# Mutating a nanobody against a flavin reductase-like protein

The target was a flavin reductase-like domain-containing protein from Bacillota.

Target sequence: MSKVSMSGSNDFCPQCLYLYGTYKENGEPNYGLFCWATYCWDEGLKFVACIGQDKLTRDRIRAEGVFSASVVSEALLPAADFCGTHPGYEFDKSEKVESEKGGVLNVPVPKASPWTLELQVDKTLHLDDKKESEIYICTIKNVMAEEYLAGDADFEKRLRQAAPVISVSDKYLSINPAPLGDWGSMG

Starting nanobody, numbered sequentially: QVQLVESGGGLVQAGGSLRLSCVVSGSFSKILLSGWYRQAPGKQRELVAAIDSGGGKYYVDSVKGRFTISKDNAKKTVYLQMNSLKPEDTADYFCNLYIFSGFTYDVWGQGTQVTVSS

A model of the two together, with the target as the first chain:
């Protein structure tokens, strides 16, 4: 078994996949597809989003200080893929994704997503001198979830029904919903 | 590094035709959307035509029926066939690629001038 040295790359690093939603100035929803996101803890659970080249989503977050982040299910994937491959200023996303209003924040929620975070931006960090990429540290103000995810039923059955998608390189992958085990139990 | 080189612009009389070419070179990338934009003096840059990875084509209303976008994957070239040109089509024309390489980003060419005389 041997290894090689490589240039810096995340090609085989699995990434979470989210559809970010904002309202445009005309009040209609816009969505972008993002995989550069994570969580941290600072007086509670925070969402961390890095946004680079989707100019409409970035502009609306800058203007409103709020956005939604939705789990991409297999059912949502075709629409999410369109949203991630077409720039929002040039292409209207409102008819591609059936939407409803967030429960707490003024953000759009895709009806086909099983789990949507409503996010309020607490802090913005700029990654370069030209301010082309930004990192947002966000409070989760609300979650809009499918009813079957709100209970305490079988985790594997619920995850199978939600059918979330992850990203690796330029591929979308399903998750095998059968748990390999709990934290602390793999010994 | 992805680079774009436009060609095919020039001076043409109204009613004439031009074919713009955009040759793509450089490092491997997945092209999600290929497009042509134009910018007349004092105006904002506007999308003219786009072709996505599935072959779907999009046009601004003012050029529908007159312009055709196409691509040749073997030659790594995106074309804009411009027929029935009008003085209002006078502008700098820019090739744009919307690329995926772990994240999405734009690459722009330097542009080619199209002037339509009446």
């Amino acid at each position: 078994m041997s290894k090689v040295s490589m240039s810096g790359s995340n090609d085989f690093c699995p990434q979470c996949l989210y559809l970010y939603g904002t309202y445009k100035e005309n009040g209609e929803p816009n969505y972008g597809l993002f995989c550069w996101a994570t969580y941290c803890w600072d007086e509670g659970l925070k969402f961390v989003a890095c946004i680079g080249q989707d100019k409409l989503t970035r502009d609306r977050i800058r203007a409103e200080g709020v956005f939604s982040a939705s789990v991409v299910s297999e059912a949502l994937l075709p629409a999410a893929d369109f949203c991630g491959t077409h720039p929002g200023y040039e292409f209207d996303k409102s008819e591609k994704v059936e939407s409803e209003k967030g429960g707490v924040l003024n953000v759009p929620v895709p009806k086909a997503s099983p789990w949507t975070l409503e996010l309020q931006v607490d802090k913005t960090l700029h990654l370069d001198d030209k301010k082309e990429s930004e990192i947002y540290i966000c409070t989760i103000k609300n979650v809009m979830a499918e009813e079957y995810l709100a209970g305490d039923a079988d985790f594997e059955k619920r995850l199978r029904q939600a059918a979330p998608v992850i990203s690796v390189s330029d591929k979308y992958l399903s998750i095998n919903p059968a748990p390999l085990g709990d934290w602390g139990s793999m010994g | 590094q992805v680079q774009l080189v436009e060609s095919g612009g020039g001076l043409v009389q109204a009613g004439g035709s031009l074919r713009l070419s955009c040759v793509v070179s450089g490092s491997f990338s997945k092209i999600l959307l290929s497009g042509w934009y134009r910018q007349a003096p004092g105006k904002q840059r506007e999308l003219v035509a786009a072709i996505d990875s599935g072959g779907g084509k999009y046009y601004v209303d003012s050029v529908k029926g007159r312009f055709t976008i196409s691509k040749d994957n073997a030659k790594k070239t995106v074309y804009l066939q411009m027929n029935s040109l009008k003085p209002e089509d006078t502008a700098d024309y820019f090739c744009n690629l919307y690329i995926f390489s772990g994240f999405t980003y734009d690459v722009w060419g330097q542009g080619t001038q199209v002037t339509v005389s009446s």

All structures and changes in binding described here were predicted by computation, not measured.

## F100Y

The CDR3 mutation F100Y was predicted to be harmless. Phe100 had rested against target Ser169 and Asp170. Tyrosine, the same ring plus a hydroxyl, kept the Asp170 contact and hydrogen-bonded to the Ser169 backbone, without evident gain. The starting design remained the incumbent, the best so far.

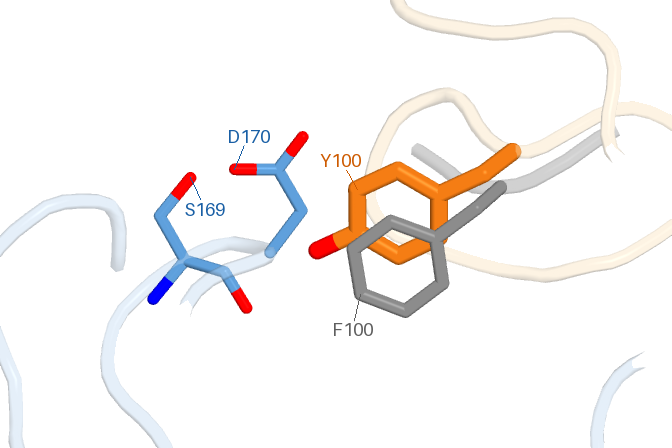
F100Y beside target Ser169 and Asp170, with the old side chain gray, the new one orange and target residues blue. Here and below, any dashes link polar atoms that lie close in one sampled model; the text follows the consensus of the predictions, so the two can differ.

## Y105E

Y105E, also in CDR3, left predicted binding about the same. Tyr105 had leaned on target Gln53, which glutamate only grazed, so the ring's packing apparently mattered little. The incumbent stayed.

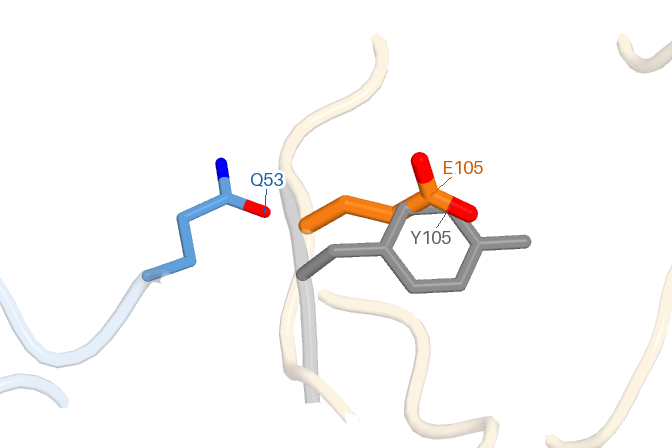
Y105E near target Gln53.

## D52L, Y58F and G102F

This design combined D52L and Y58F in CDR2 with G102F in CDR3, and was predicted to bind far more weakly. No reliable binding arrangement emerged. Asp52 had hydrogen-bonded to target His86, Tyr58 had touched His86 and Phe91, and the Gly102 backbone had hydrogen-bonded to target Trp36. Leucine's side chain cannot hydrogen-bond, and phenylalanine may have crowded position 102, but the effects were inseparable.

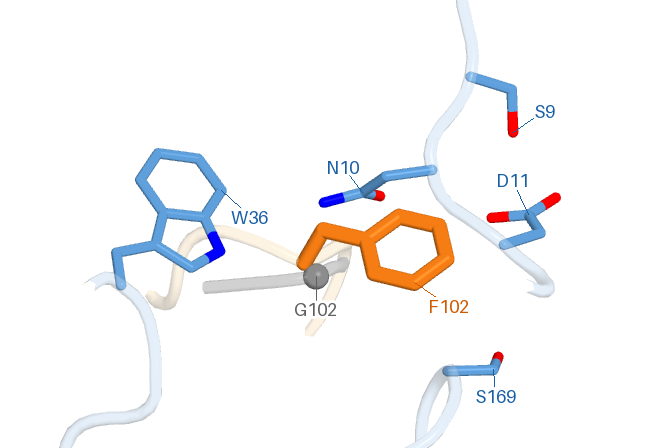
G102F, laid onto the earlier design's pose, near target Ser9, Asn10, Asp11, Trp36 and Ser169.

## S29R and S53A

S29R in CDR1 and S53A in CDR2 were together predicted to be helpful. Neither serine had held a lasting target contact, nor did Ala53. The long, positive Arg29, however, formed a salt bridge with target Asp11, the likeliest explanation, though it was not tested alone. This design became the incumbent.

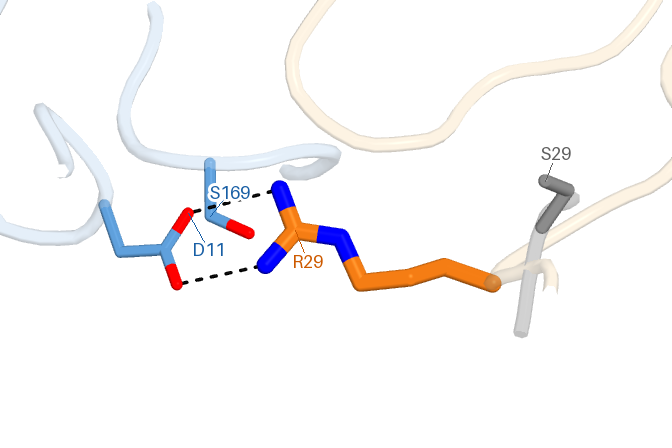
S29R near target Asp11 and Ser169.

## Y58I

On its own, Y58I was predicted to be very harmful. The incumbent's Tyr58 lay against target Phe82, His86 and Phe91, whereas with isoleucine the complex could not be modelled with confidence. Hydrophobicity alone seemed insufficient: this aromatic patch probably suited a flat ring. Tyr58 was retained.

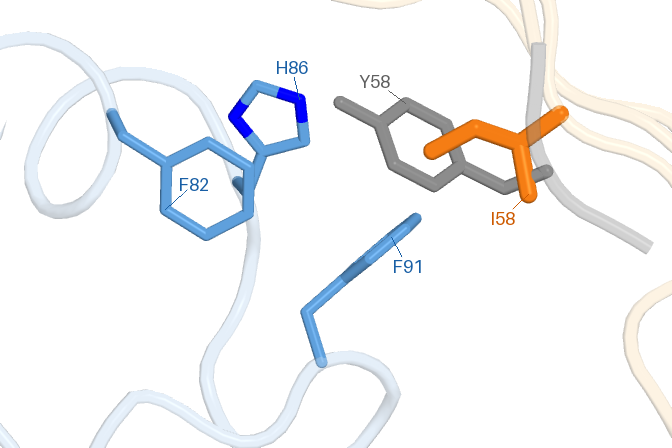
Y58I beside target Phe82, His86 and Phe91.

## R29N, D52S and Y98A

The design carrying R29N, D52S and the CDR3 mutation Y98A was predicted to bind much more weakly. Its placement was uncertain. It gave up the charge that paired with target Asp11, shortened the residue against His86 and removed a ring from Thr85. Any of these losses could have mattered, and the incumbent stood.

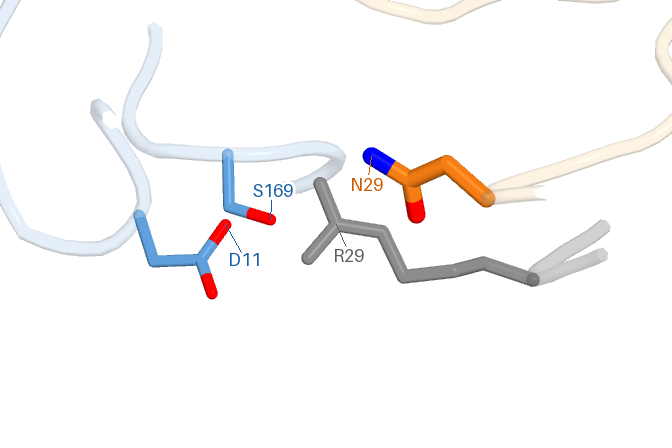
R29N near target Asp11 and Ser169.

## L33I, F100Y and Y105G

Combining L33I in CDR1 with F100Y and Y105G was predicted to be strongly harmful. No dependable complex resulted. F100Y had been tolerated earlier, shifting suspicion to the others. Isoleucine branches nearer the backbone than Leu33 and may have fitted target His86 and Phe91 poorly, while glycine, replacing the ring against Gln53, may have loosened CDR3.

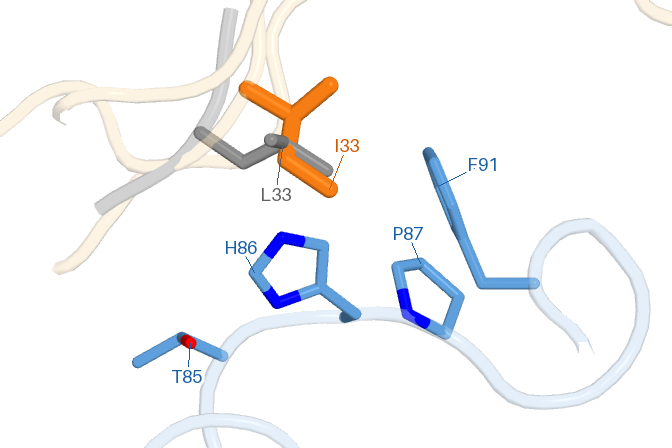
L33I near target Thr85, His86, Pro87 and Phe91.

## Y98L and Y105V

Y98L with Y105V was predicted to be harmless. Leu98 touched target Thr85 as tyrosine had, suggesting that a sizeable nonpolar side chain sufficed. Val105 scarcely reached target Gln53, but the binder's Asp106 gained a hydrogen bond to it, perhaps compensating. Neither mutation was kept.

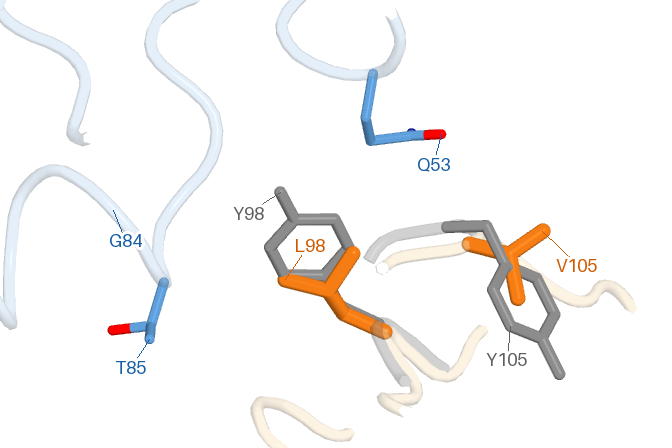
Y98L and Y105V near target Gln53, Gly84 and Thr85.

## L33V and Y105N

With L33V and Y105N, the nanobody was predicted to bind far more weakly. The model found no convincing fit. Since position 105, beside target Gln53, had accepted glutamate and valine, the likelier cause was Val33, possibly too short to replace leucine against His86 and Phe91. The incumbent was unchanged.

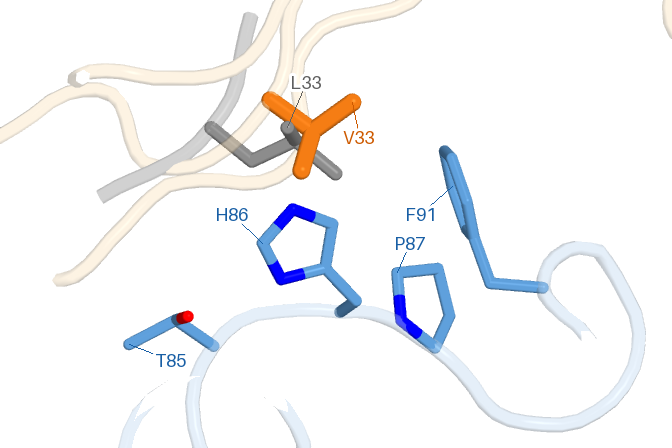
L33V near target Thr85, His86, Pro87 and Phe91.

## D52H and Y98D

D52H paired with Y98D was predicted to be very harmful. The binder's position became unclear. Histidine may have been too bulky where Asp52 met target His86, and aspartate put a charge, costly to bury, where Tyr98 had covered Thr85. Both were discarded.

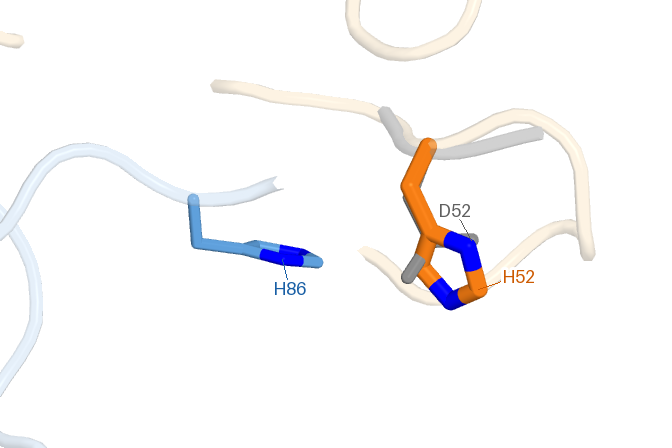
D52H, laid onto the earlier design's pose, beside target His86.

## R29N, Y58G and F100Q

A design with R29N, Y58G and F100Q was predicted to bind much more weakly. It could not be placed reliably. Gone were the charge facing target Asp11, the ring against Phe82, His86 and Phe91, and the ring against Ser169 and Asp170. Given the Y58I result, losing Tyr58 might have been enough.

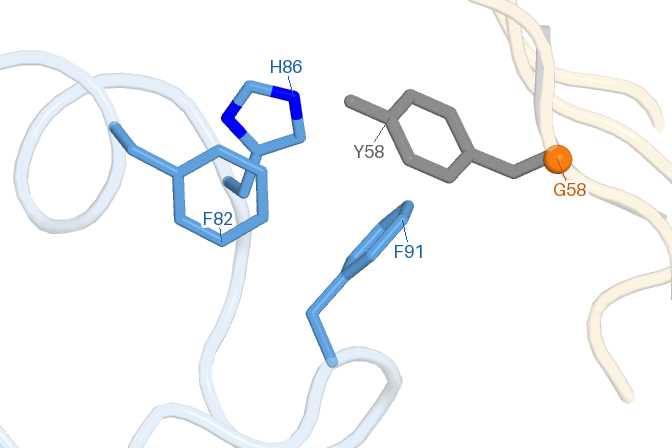
Y58G, laid onto the earlier design's pose, near target Phe82, His86 and Phe91.

## L33R, G102I and T104V

L33R plus the CDR3 mutations G102I and T104V was predicted to be strongly harmful. No trustworthy complex formed in the model. Gly102 had only brushed target Asn10 and Trp36, and Thr104 only Gln53. Leu33 had sat against His86 and Phe91, making a charged arginine there the leading suspect. The incumbent held.

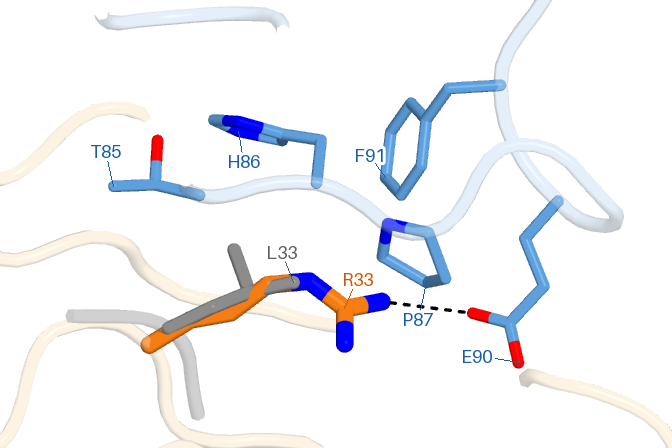
L33R near target Thr85, His86, Pro87, Glu90 and Phe91.

## Y98W and G102I

The design with Y98W and G102I was predicted to bind more tightly. Where the incumbent's Tyr98 touched target Thr85, the broader tryptophan also covered His86 and Pro87. Ile102 settled against target Trp36, which glycine had hardly reached, and the binder's Asp52 regained its hydrogen bond to His86. Either larger side chain may have helped by burying more surface. This became the incumbent.

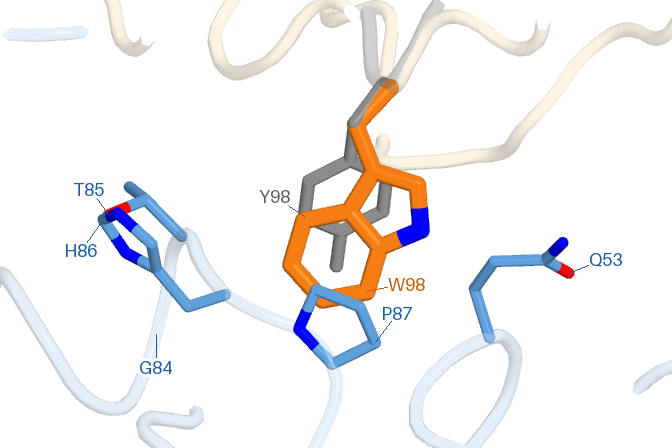
Y98W near target Gln53, Gly84, Thr85, His86 and Pro87.

## W98D and F100K

W98D and F100K together were predicted to be very harmful. Asp98 lost target Thr85 and His86 and only skimmed Pro87. Lys100 made no persistent contact, although Phe100 had lain against Ser169 and the negative Asp170. A nearby opposite charge thus did not guarantee a salt bridge. Both rings were retained.

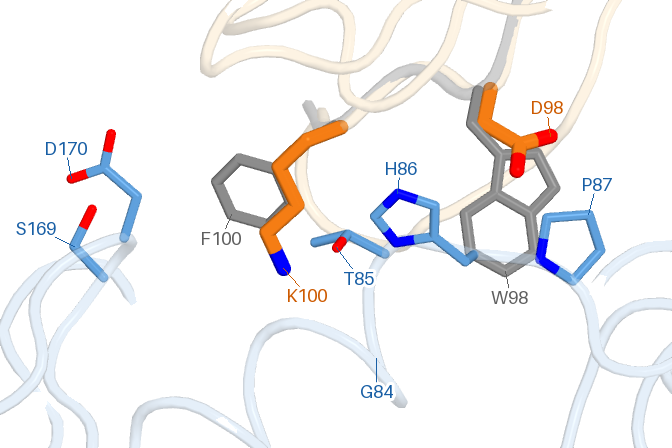
W98D and F100K near target Gly84, Thr85, His86, Pro87, Ser169 and Asp170.

## L32D and Y58N

L32D in CDR1, together with Y58N, gave a design predicted to bind far more weakly. Its docking was unresolved. Leu32 had touched target Thr85, and Tyr58 had met Phe82, His86 and Phe91. Small polar replacements probably covered this surface poorly, and neither was adopted.

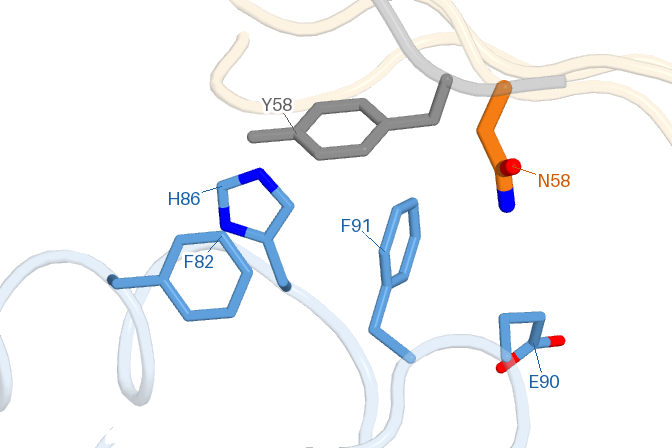
Y58N near target Phe82, His86, Glu90 and Phe91.

## L33Y

The single mutation L33Y was predicted to be helpful. The incumbent's Leu33 contacted target His86 and Pro87, and tyrosine extended this to Phe91. The binder's Tyr58 lost contact with Phe82 and His86, yet the new ring apparently more than compensated, as aromatic faces pack well against proline and other rings. Tyr33 joined the incumbent.

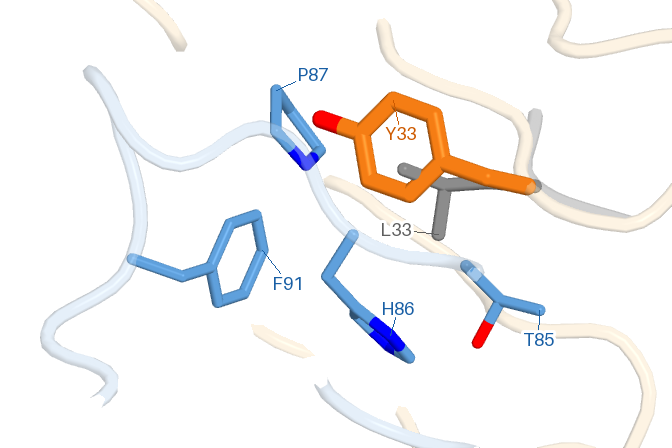
L33Y near target Thr85, His86, Pro87 and Phe91.

## F100Y, Y105N and D106H

With F100Y, Y105N and D106H, all in CDR3, the design was predicted to bind more tightly. Tyr100 kept phenylalanine's contact with target Asp170 and hydrogen-bonded to the Ser169 backbone. Tyr105 and Asp106 had only grazed target Gln53. Now Asn105 hydrogen-bonded to it, while His106 lay against it and made hydrogen bonds involving both residues' backbones. F100Y alone had earlier made no difference, which pointed to the Gln53 contacts without proving their role. All three were kept.

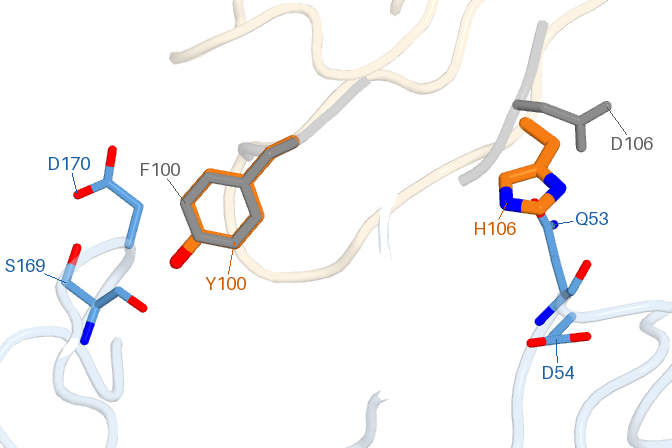
D106H and F100Y near target Gln53, Asp54, Ser169 and Asp170.

## The resulting nanobody

The last design was the best overall, carrying S29R, L33Y, S53A, Y98W, F100Y, G102I, Y105N and D106H. It was predicted to bind far more tightly than the start, with moderate confidence in the modelled interface.

Final sequence: QVQLVESGGGLVQAGGSLRLSCVVSGSFRKILYSGWYRQAPGKQRELVAAIDAGGGKYYVDSVKGRFTISKDNAKKTVYLQMNSLKPEDTADYFCNLWIYSIFTNHVWGQGTQVTVSS

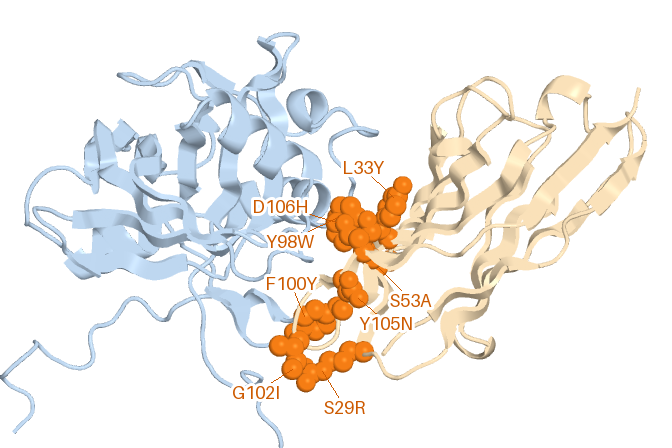
The whole final complex, with the target pale blue, the binder pale orange and side chains that differ from the start as orange spheres.

## What the target wants from a binder

The predictions favored aromatic cover over target Thr85, His86, Pro87 and Phe91, supplied by binder Tyr33, Tyr58 and Trp98. The evidence was clearest at 33 and 58, where single mutations were tested. Binder Asp52 hydrogen-bonded to His86, framework Tyr37 and Leu47 met Glu90, and Phe103 met Trp36.

Elsewhere, the models favored matched polar partners: binder Arg29 and Lys30 for target Asp11 and Asp170, a ring at 100 beside Ser169 and Asp170, and hydrogen-bonding residues at 105 and 106 for Gln53.

The predictions argued against removing the ring at 58. Since other changes accompanied them, the case was more tentative against replacing Asp52, placing short-branched or charged residues at 33, or putting aspartate at 32 or 98.